# A nanobody against an RCK N-terminal domain-containing protein

The surface covered by the nanobody combined a largely nonpolar stretch of loop, a neighboring patch of strand residues, and several charged side chains. It belonged to an RCK N-terminal domain-containing protein from Campylobacterales, and the sequence used may represent only one domain.

Target sequence: MKIFGHPWIMSEKFYVVMSKEDILQTAPNSMITIGSIHQSSMRELAWYCQENGLRYSLEVKSMYEAIFANLMGCTFAICDSRLAQELMPIAQNYLFDMQVLVYTEEHNDTKMVESLAKIGVDGLIYREAFVVPSNL

Starting nanobody: QVQLAESGGGLVQPGGSLRLSCSASGGYFLINIMGWYRQAPGKQRELVASINLMRGDSTNYADSVKGRFTISRDNVEKRVYLEMNNLKPEDTAVYYCNARQVRKNYWGQGTQVTVSS

Predicted starting complex, target first:
């Protein structure tokens, strides 16, 4: 199980973007983080990342969005624990290449970590993992 | 899209207190700054308080409210609060919740705060 943004371990940063200009301000191989593809501007950024071979993550808020995020080839889907519980059996049955990260802000919730590991989520991501590009 | 909803406004006497609440839905973990702005009739919208969620909840206040207002957040409920103490008639305005996602700003519909005897 991967963990991003916990103070006990080093982890890569997730760069929050709203435009192609934001993406261009990130270093090569940065993890680009995009909002829900339900919004057309976010879909356009995801398509841009695909066309340019960039690594990117998507916020997903439903099973529908998770299925399409996987088909679009994003590296990480970022969701809440309720969706992750429903999503993981589906992702395992259909062998999703996309990995599922659960967003949390509670660094010391040992029961949540154990519960999510038993569900088989690919990782946890804390708010401290997220950054904006430096010119912002 | 981030959607914001304010609550907690109302009528209060001078010297009174109110607590405003703002709930955020959609993309909460991607929001870097949340804040409160206010607009009195005939005036421009002005910053009251902000909190940077990606820089250890660091806060910023307008000079006119320092020491009287406190901004805070509840990570579990995904809410931001404005505690307003020692309210004055000049604090009368519509108060708007704001959320910033990178450079994109999202606004609530506003909640009226009226300070009068």
């Amino acid at each position: 199980m991967k963990i991003f943004g916990h103070p006990w371990i080093m982890s890569e940063k997730f760069y929050v973007v709203m435009s192609k200009e934001d993406i261009l301000q990130t270093a090569p191989n940065s993890m680009i983080t995009i909002g829900s593809i339900h919004q057309s501007s976010m879909r356009e950024l995801a398509w841009y990342c695909q066309e340019n071979g960039l690594r990117y993550s998507l916020e997903v808020k439903s099973m529908y969005e998770a299925i399409f995020a996987n088909l679009m080839g994003c590296t990480f889907a970022i969701c809440d624990s309720r969706l992750a519980q429903e999503l993981m059996p589906i992702a395992q049955n259909y062998l999703f290449d996309m990995q599922v990260l659960v967003y949390t802000e509670e660094h010391n919730d040992t029961k949540m970590v154990e519960s999510l590991a038993k569900i088989g989520v690919d990782g946890l991501i804390y708010r401290e993992a997220f950054v904006v590009p430096s010119n912002l | 899209q981030v959607q914001l909803a304010e609550s907690g406004g109302g009528l209060v006497q001078p010297g009174g207190s109110l607590r405003l609440s703002c709930s955020a839905s959609g993309g909460y973990f991607l929001i870097n700054i949340m804040g409160w702005y206010r607009q009195a009739p005939g005036k421009q919208r002005e910053l009251v308080a902000s909190i940077n969620l990606m820089r250890g909840d660091s806060t910023n206040y307008a000079d006119s409210v320092k020491g009287r207002f406190t901004i805070s957040r509840d990570n579990v409920e995904k809410r931001v609060y404005l505690e307003m103490n020692n309210l004055k008639p000049e604090d009368t305005a519509v108060y708007y919740c704001n959320a910033r996602q990178v450079r994109k700003n999202y606004w609530g519909q506003g909640t009226q705060v009226t300070v009068s005897s």

All structures and outcomes here came from computational prediction, and none was measured in an assay. Residues are numbered sequentially along each chain, not by an antibody scheme. Each candidate carried one substitution and was compared with the current lead, the best design up to that point.

## CDR1 and CDR3 at the target's loops

The first candidate was Asn32Tyr in CDR1, where the asparagine rested against the target's Val132. The thing to know about this substitution is that it was predicted to weaken the interaction. The variant had no reliable docked structure, so its contacts could not be read. A large aromatic ring may have been too much for the space beside Val132.

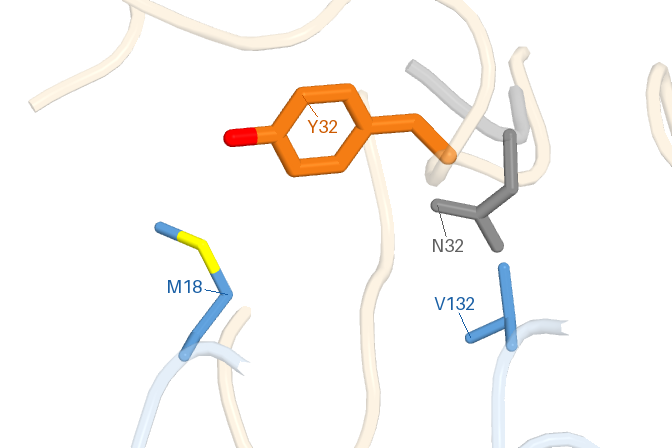
Asn32Tyr near the target's Met18 and Val132, with the old side chain in gray, the new one in orange and target residues in blue. These views use one predicted model apiece and draw its polar contacts as dashes; the description keeps to bonds found in a majority of the models.

Arg103Asn changed a CDR3 arginine that formed a salt bridge with the target's Asp22 and lay against Leu136. Once it was introduced, the modelled interaction persisted essentially unaltered, and the lead was retained. The asparagine made no consistent contact with the target. The salt bridge therefore seemed to contribute little, as is common when water competes for both charges.

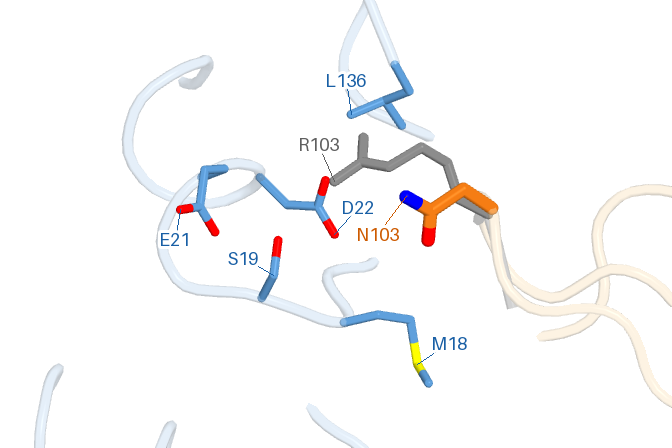
Arg103Asn with the target's Met18, Ser19, Glu21, Asp22 and Leu136.

Val102Gly, also in CDR3, removed a side chain that sat against the target loop of Val16, Val17 and Met18. As far as predicted binding went, it was detrimental. No dependable pose emerged. Glycine offers no side chain to cover a nonpolar surface and makes the backbone more flexible, and either effect could have loosened CDR3.

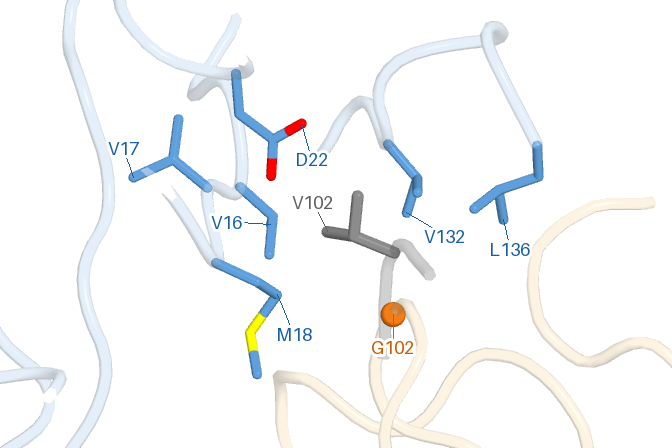
Val102Gly with the target's Val16, Val17, Met18, Asp22, Val132 and Leu136.

Tyr28Arg altered a CDR1 residue whose backbone was hydrogen-bonded to the target's Arg127. This substitution in the binding region disfavored binding in the prediction, and the variant could not be placed with confidence. One plausible cause was repulsion from a long, positively charged side chain brought close to Arg127.

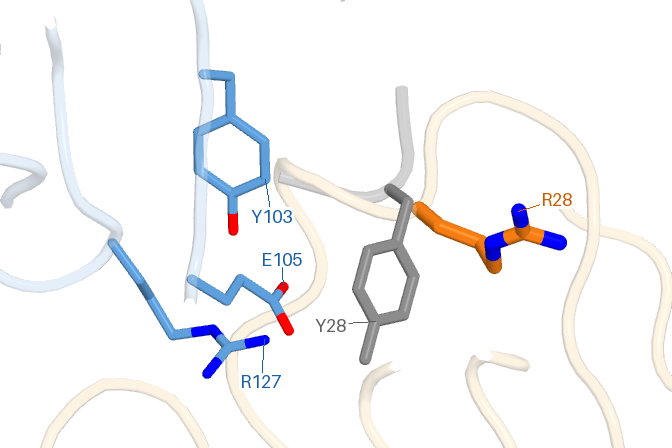
Tyr28Arg with the target's Tyr103, Glu105 and Arg127.

Leu30Tyr replaced the CDR1 leucine that touched the target's Val16. Swapped into the current lead, it impaired computed binding. The binding geometry became uncertain, possibly because a rigid ring with a polar tip could not fit where the leucine had.

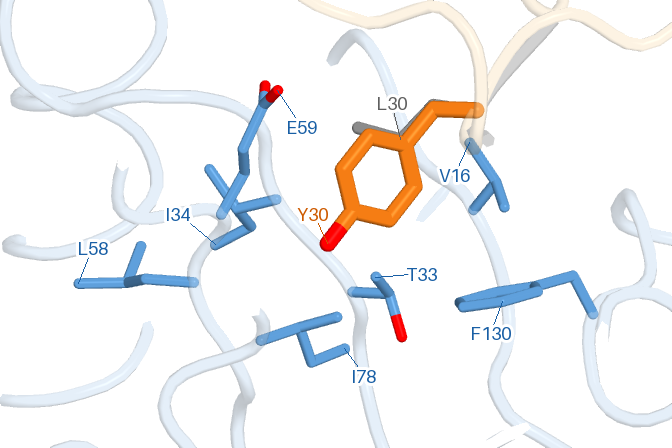
Leu30Tyr, laid onto the earlier design's pose, with the target's Val16, Thr33, Glu59, Ile78 and Phe130.

## CDR3 and CDR2 beside Met18 and Arg127

Tyr106Asp changed a CDR3 tyrosine that only grazed the target's Met18. The notable point was that it weakened the predicted interaction, leaving no trustworthy model of the complex. So faint a contact did not explain the result. The tyrosine may have supported the shape of CDR3, or a negative charge may have been unwelcome there.

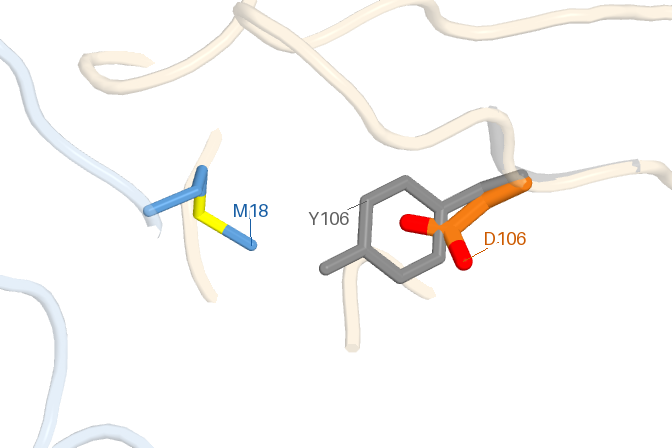
Tyr106Asp, laid onto the earlier design's pose, beside the target's Met18.

Leu53Ile exchanged isomers in CDR2, where the leucine leaned on the target's Arg127. With isoleucine in place, the modelled interaction weakened, and no well-defined pose was found. Isoleucine branches closer to the backbone than leucine does, which may have disturbed the loop or its fit against the arginine.

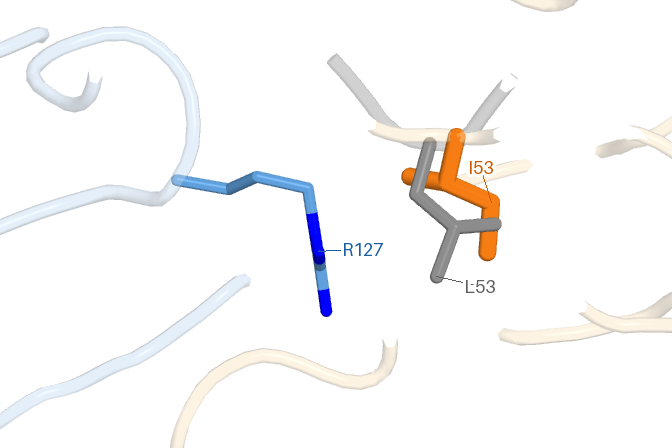
Leu53Ile beside the target's Arg127.

Val102Tyr returned to the CDR3 valine lying on the target's Val16, Val17 and Met18. For binding the target, it was predicted to be detrimental. The variant again lacked a convincing placement. Taken with the glycine result, this suggested a site that needed a side chain but had limited room for one.

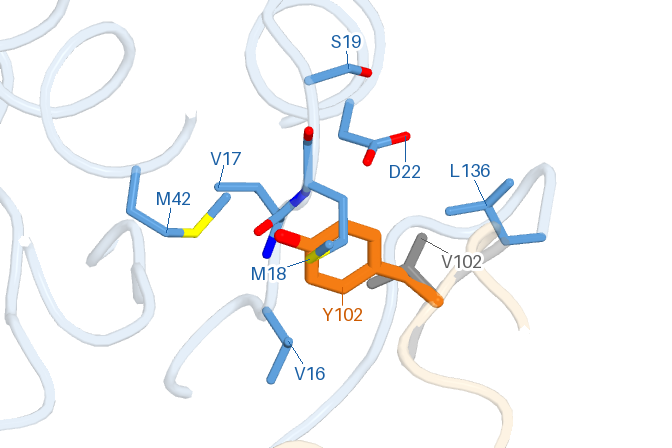
Val102Tyr, laid onto the earlier design's pose, with the target's Val16, Val17, Met18, Asp22 and Met42.

## CDR1 against the target's strands

Tyr28Ser revisited the CDR1 tyrosine with the backbone hydrogen bond to the target's Arg127. It favored binding in the prediction, and this candidate became the current lead. Ser28 formed a hydrogen bond with the target's Glu59 in place of the bond to Arg127. The binder's Leu30 also came to touch Glu59, while its Gly27 lost a backbone hydrogen bond to that residue. A short hydroxyl side chain is a good partner for a carboxylate, and it probably let the loop settle in a way that neither tyrosine nor arginine allowed.

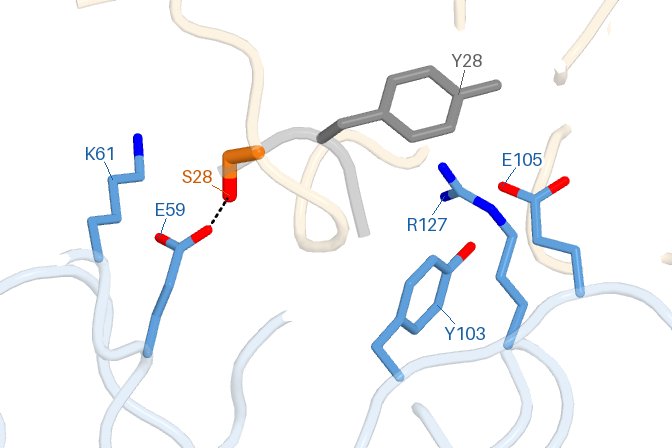
Tyr28Ser with the target's Glu59, Lys61, Tyr103, Glu105 and Arg127.

Leu30Val shortened the CDR1 leucine, which in the new lead contacted the target's Val16, Glu59 and Phe130. Placed in that lead, it severely impaired predicted binding. No credible pose remained. Valine probably could not reach across the patch, and since tyrosine had also fared poorly, the site appeared to favor leucine's particular length and shape.

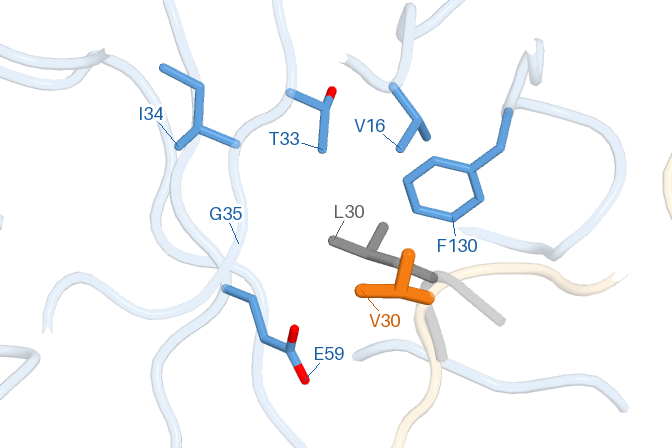
Leu30Val with the target's Val16, Thr33, Ile34, Gly35, Glu59 and Phe130.

Phe29Ile changed the neighboring CDR1 residue. The phenylalanine lay against the target's Glu59, Ile78, Tyr103 and Phe130, and its backbone was hydrogen-bonded to Arg127. The main finding was that the substitution strengthened the modelled interaction, so it was carried forward alongside Ser28. Ile29 kept the packing against Glu59, Ile78 and Tyr103 and the bond to Arg127, and it added a backbone hydrogen bond to Glu59. It no longer touched Phe130, and the binder's Leu30 lost its contact with Glu59. The smaller hydrophobic side chain may have seated the backbone more favorably against the strands, outweighing the lost packing.

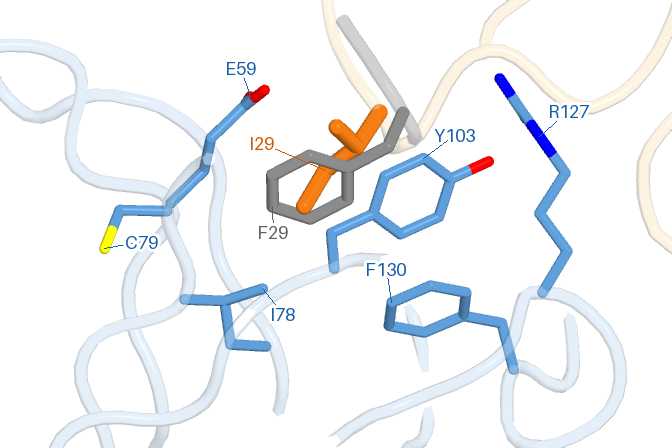
Phe29Ile with the target's Glu59, Ile78, Cys79, Tyr103, Arg127 and Phe130.

## CDR3 along Val16 and Met18

Lys104Val replaced a CDR3 lysine that rested on the target's Met18. Once it was made, the predicted interaction stayed about the same, and it was not adopted. Valine touched Met18 as well. The lysine had probably been using its hydrocarbon stem for that contact, with its charge adding little.

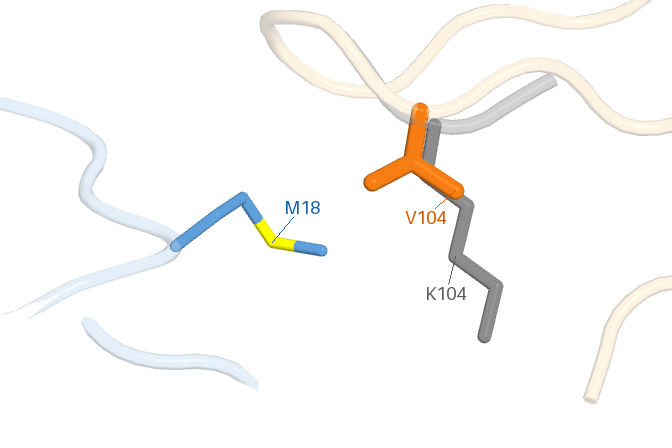
Lys104Val beside the target's Met18.

Val102Ile added one carbon to the CDR3 valine, which by then contacted the target's Val16, Met18, Val132 and Pro133. In terms of computed binding, it was detrimental. Isoleucine kept Val16, Met18 and Pro133, picked up Val17 and Leu136, and lost Val132, while the binder's Met54 gained a contact with the target's Arg127. These contacts did not themselves explain the decline. With glycine, tyrosine and isoleucine all ranking below valine, a close requirement on size seemed likely.

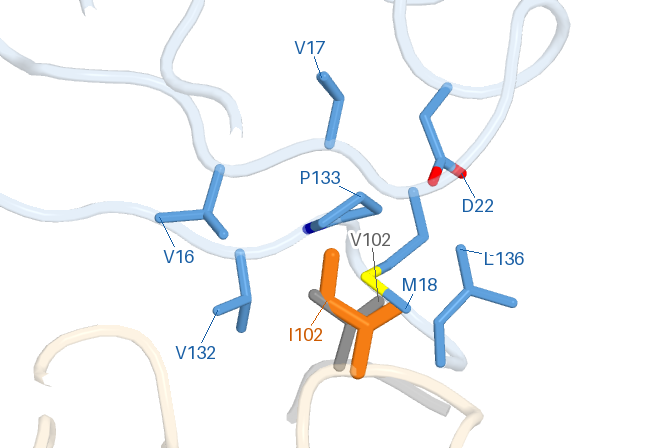
Val102Ile with the target's Val16, Val17, Met18, Val132, Pro133 and Leu136.

Gln101Val changed the adjacent CDR3 glutamine, which lay against the target's Met18. This substitution disfavored binding in the model. Valine still touched Met18, so the contacts offered no clear cause. Its shorter reach, or its lack of a polar group, may have mattered.

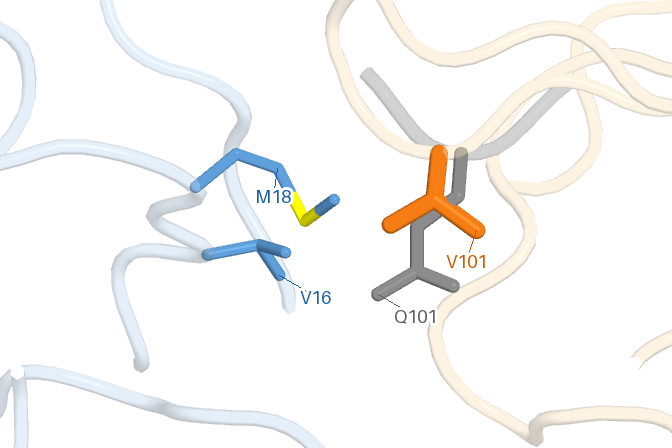
Gln101Val with the target's Val16 and Met18.

Gln101Tyr replaced that same glutamine on the target's Met18 with an aromatic residue. Swapped into the current lead, it boosted predicted binding, and the candidate became the new lead. Tyr101 lay against the target's Val16 and formed a hydrogen bond with the backbone of Gly35. Elsewhere in the binder, Arg103 took up a contact with the target's Met18 as Lys104 lost one, and Gln1 came to rest on the target's Gln39. Tyrosine probably suited the site because it combined a nonpolar face with a far-reaching hydroxyl, a pairing that neither glutamine nor valine offered.

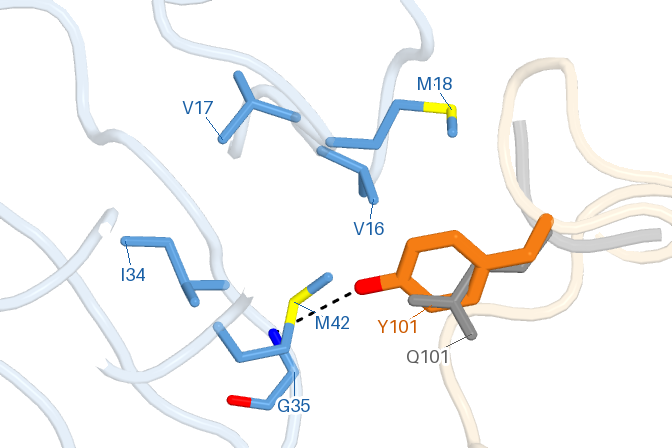
Gln101Tyr with the target's Val16, Val17, Met18, Ile34, Gly35 and Met42.

## CDR2 at Phe130

Met54Gly removed the CDR2 side chain that lay against the target's Phe130. The key result was a greatly weakened interaction in the prediction. Glycine only brushed the target's Arg127 and Glu128, and the binder's Gln1 lost its contact with the target's Gln39. Methionine packs well against aromatic rings, so uncovering Phe130 was a likely cause, perhaps compounded by a more flexible CDR2.

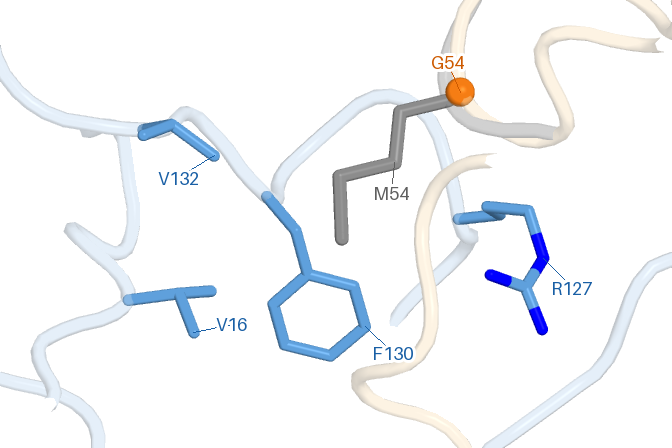
Met54Gly with the target's Val16, Arg127, Phe130 and Val132.

## The complete interface

The best design carried Tyr28Ser, Phe29Ile and Gln101Tyr. Its predicted binding ranked far above that of the starting nanobody, although the modelled interface was only moderately confident.

Final nanobody: QVQLAESGGGLVQPGGSLRLSCSASGGSILINIMGWYRQAPGKQRELVASINLMRGDSTNYADSVKGRFTISRDNVEKRVYLEMNNLKPEDTAVYYCNARYVRKNYWGQGTQVTVSS

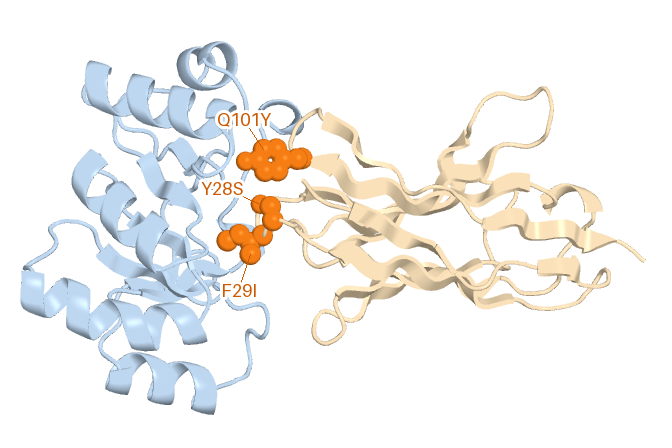
The whole final complex, with the target in pale blue, the binder in pale orange and the side chains that differ from the start as orange spheres.

In CDR1, the predictions favored a small hydrogen-bonding side chain at position 28, facing the target's Glu59. They favored isoleucine over phenylalanine at 29, against the target's Ile78 and Tyr103, with the binder's backbone bonded to Glu59 and Arg127. Leucine was preferred at 30, where it covered the target's Val16, Thr33 and Phe130.

In CDR2, the models favored keeping Leu53 against the target's Arg127 and Met54 against Phe130. In CDR3, they favored tyrosine at 101, reaching the target's Val16 and Gly35, and valine at 102, on Val16 and Met18. The binder's positive charges at 103 and 104 each appeared dispensable. Its framework residues Arg73 and Asn75 contacted the target's Glu105 but were never varied.

The predictions argued against tyrosine at binder positions 30, 32 and 102, arginine at 28, valine at 30 or 101, and aspartate at 106. They also argued against glycine at 54 or 102, where it stripped away nonpolar packing. Even the conservative Leu53Ile and Val102Ile were disfavored, which suggested that this target wanted closely matched side-chain shapes more than added hydrophobic bulk.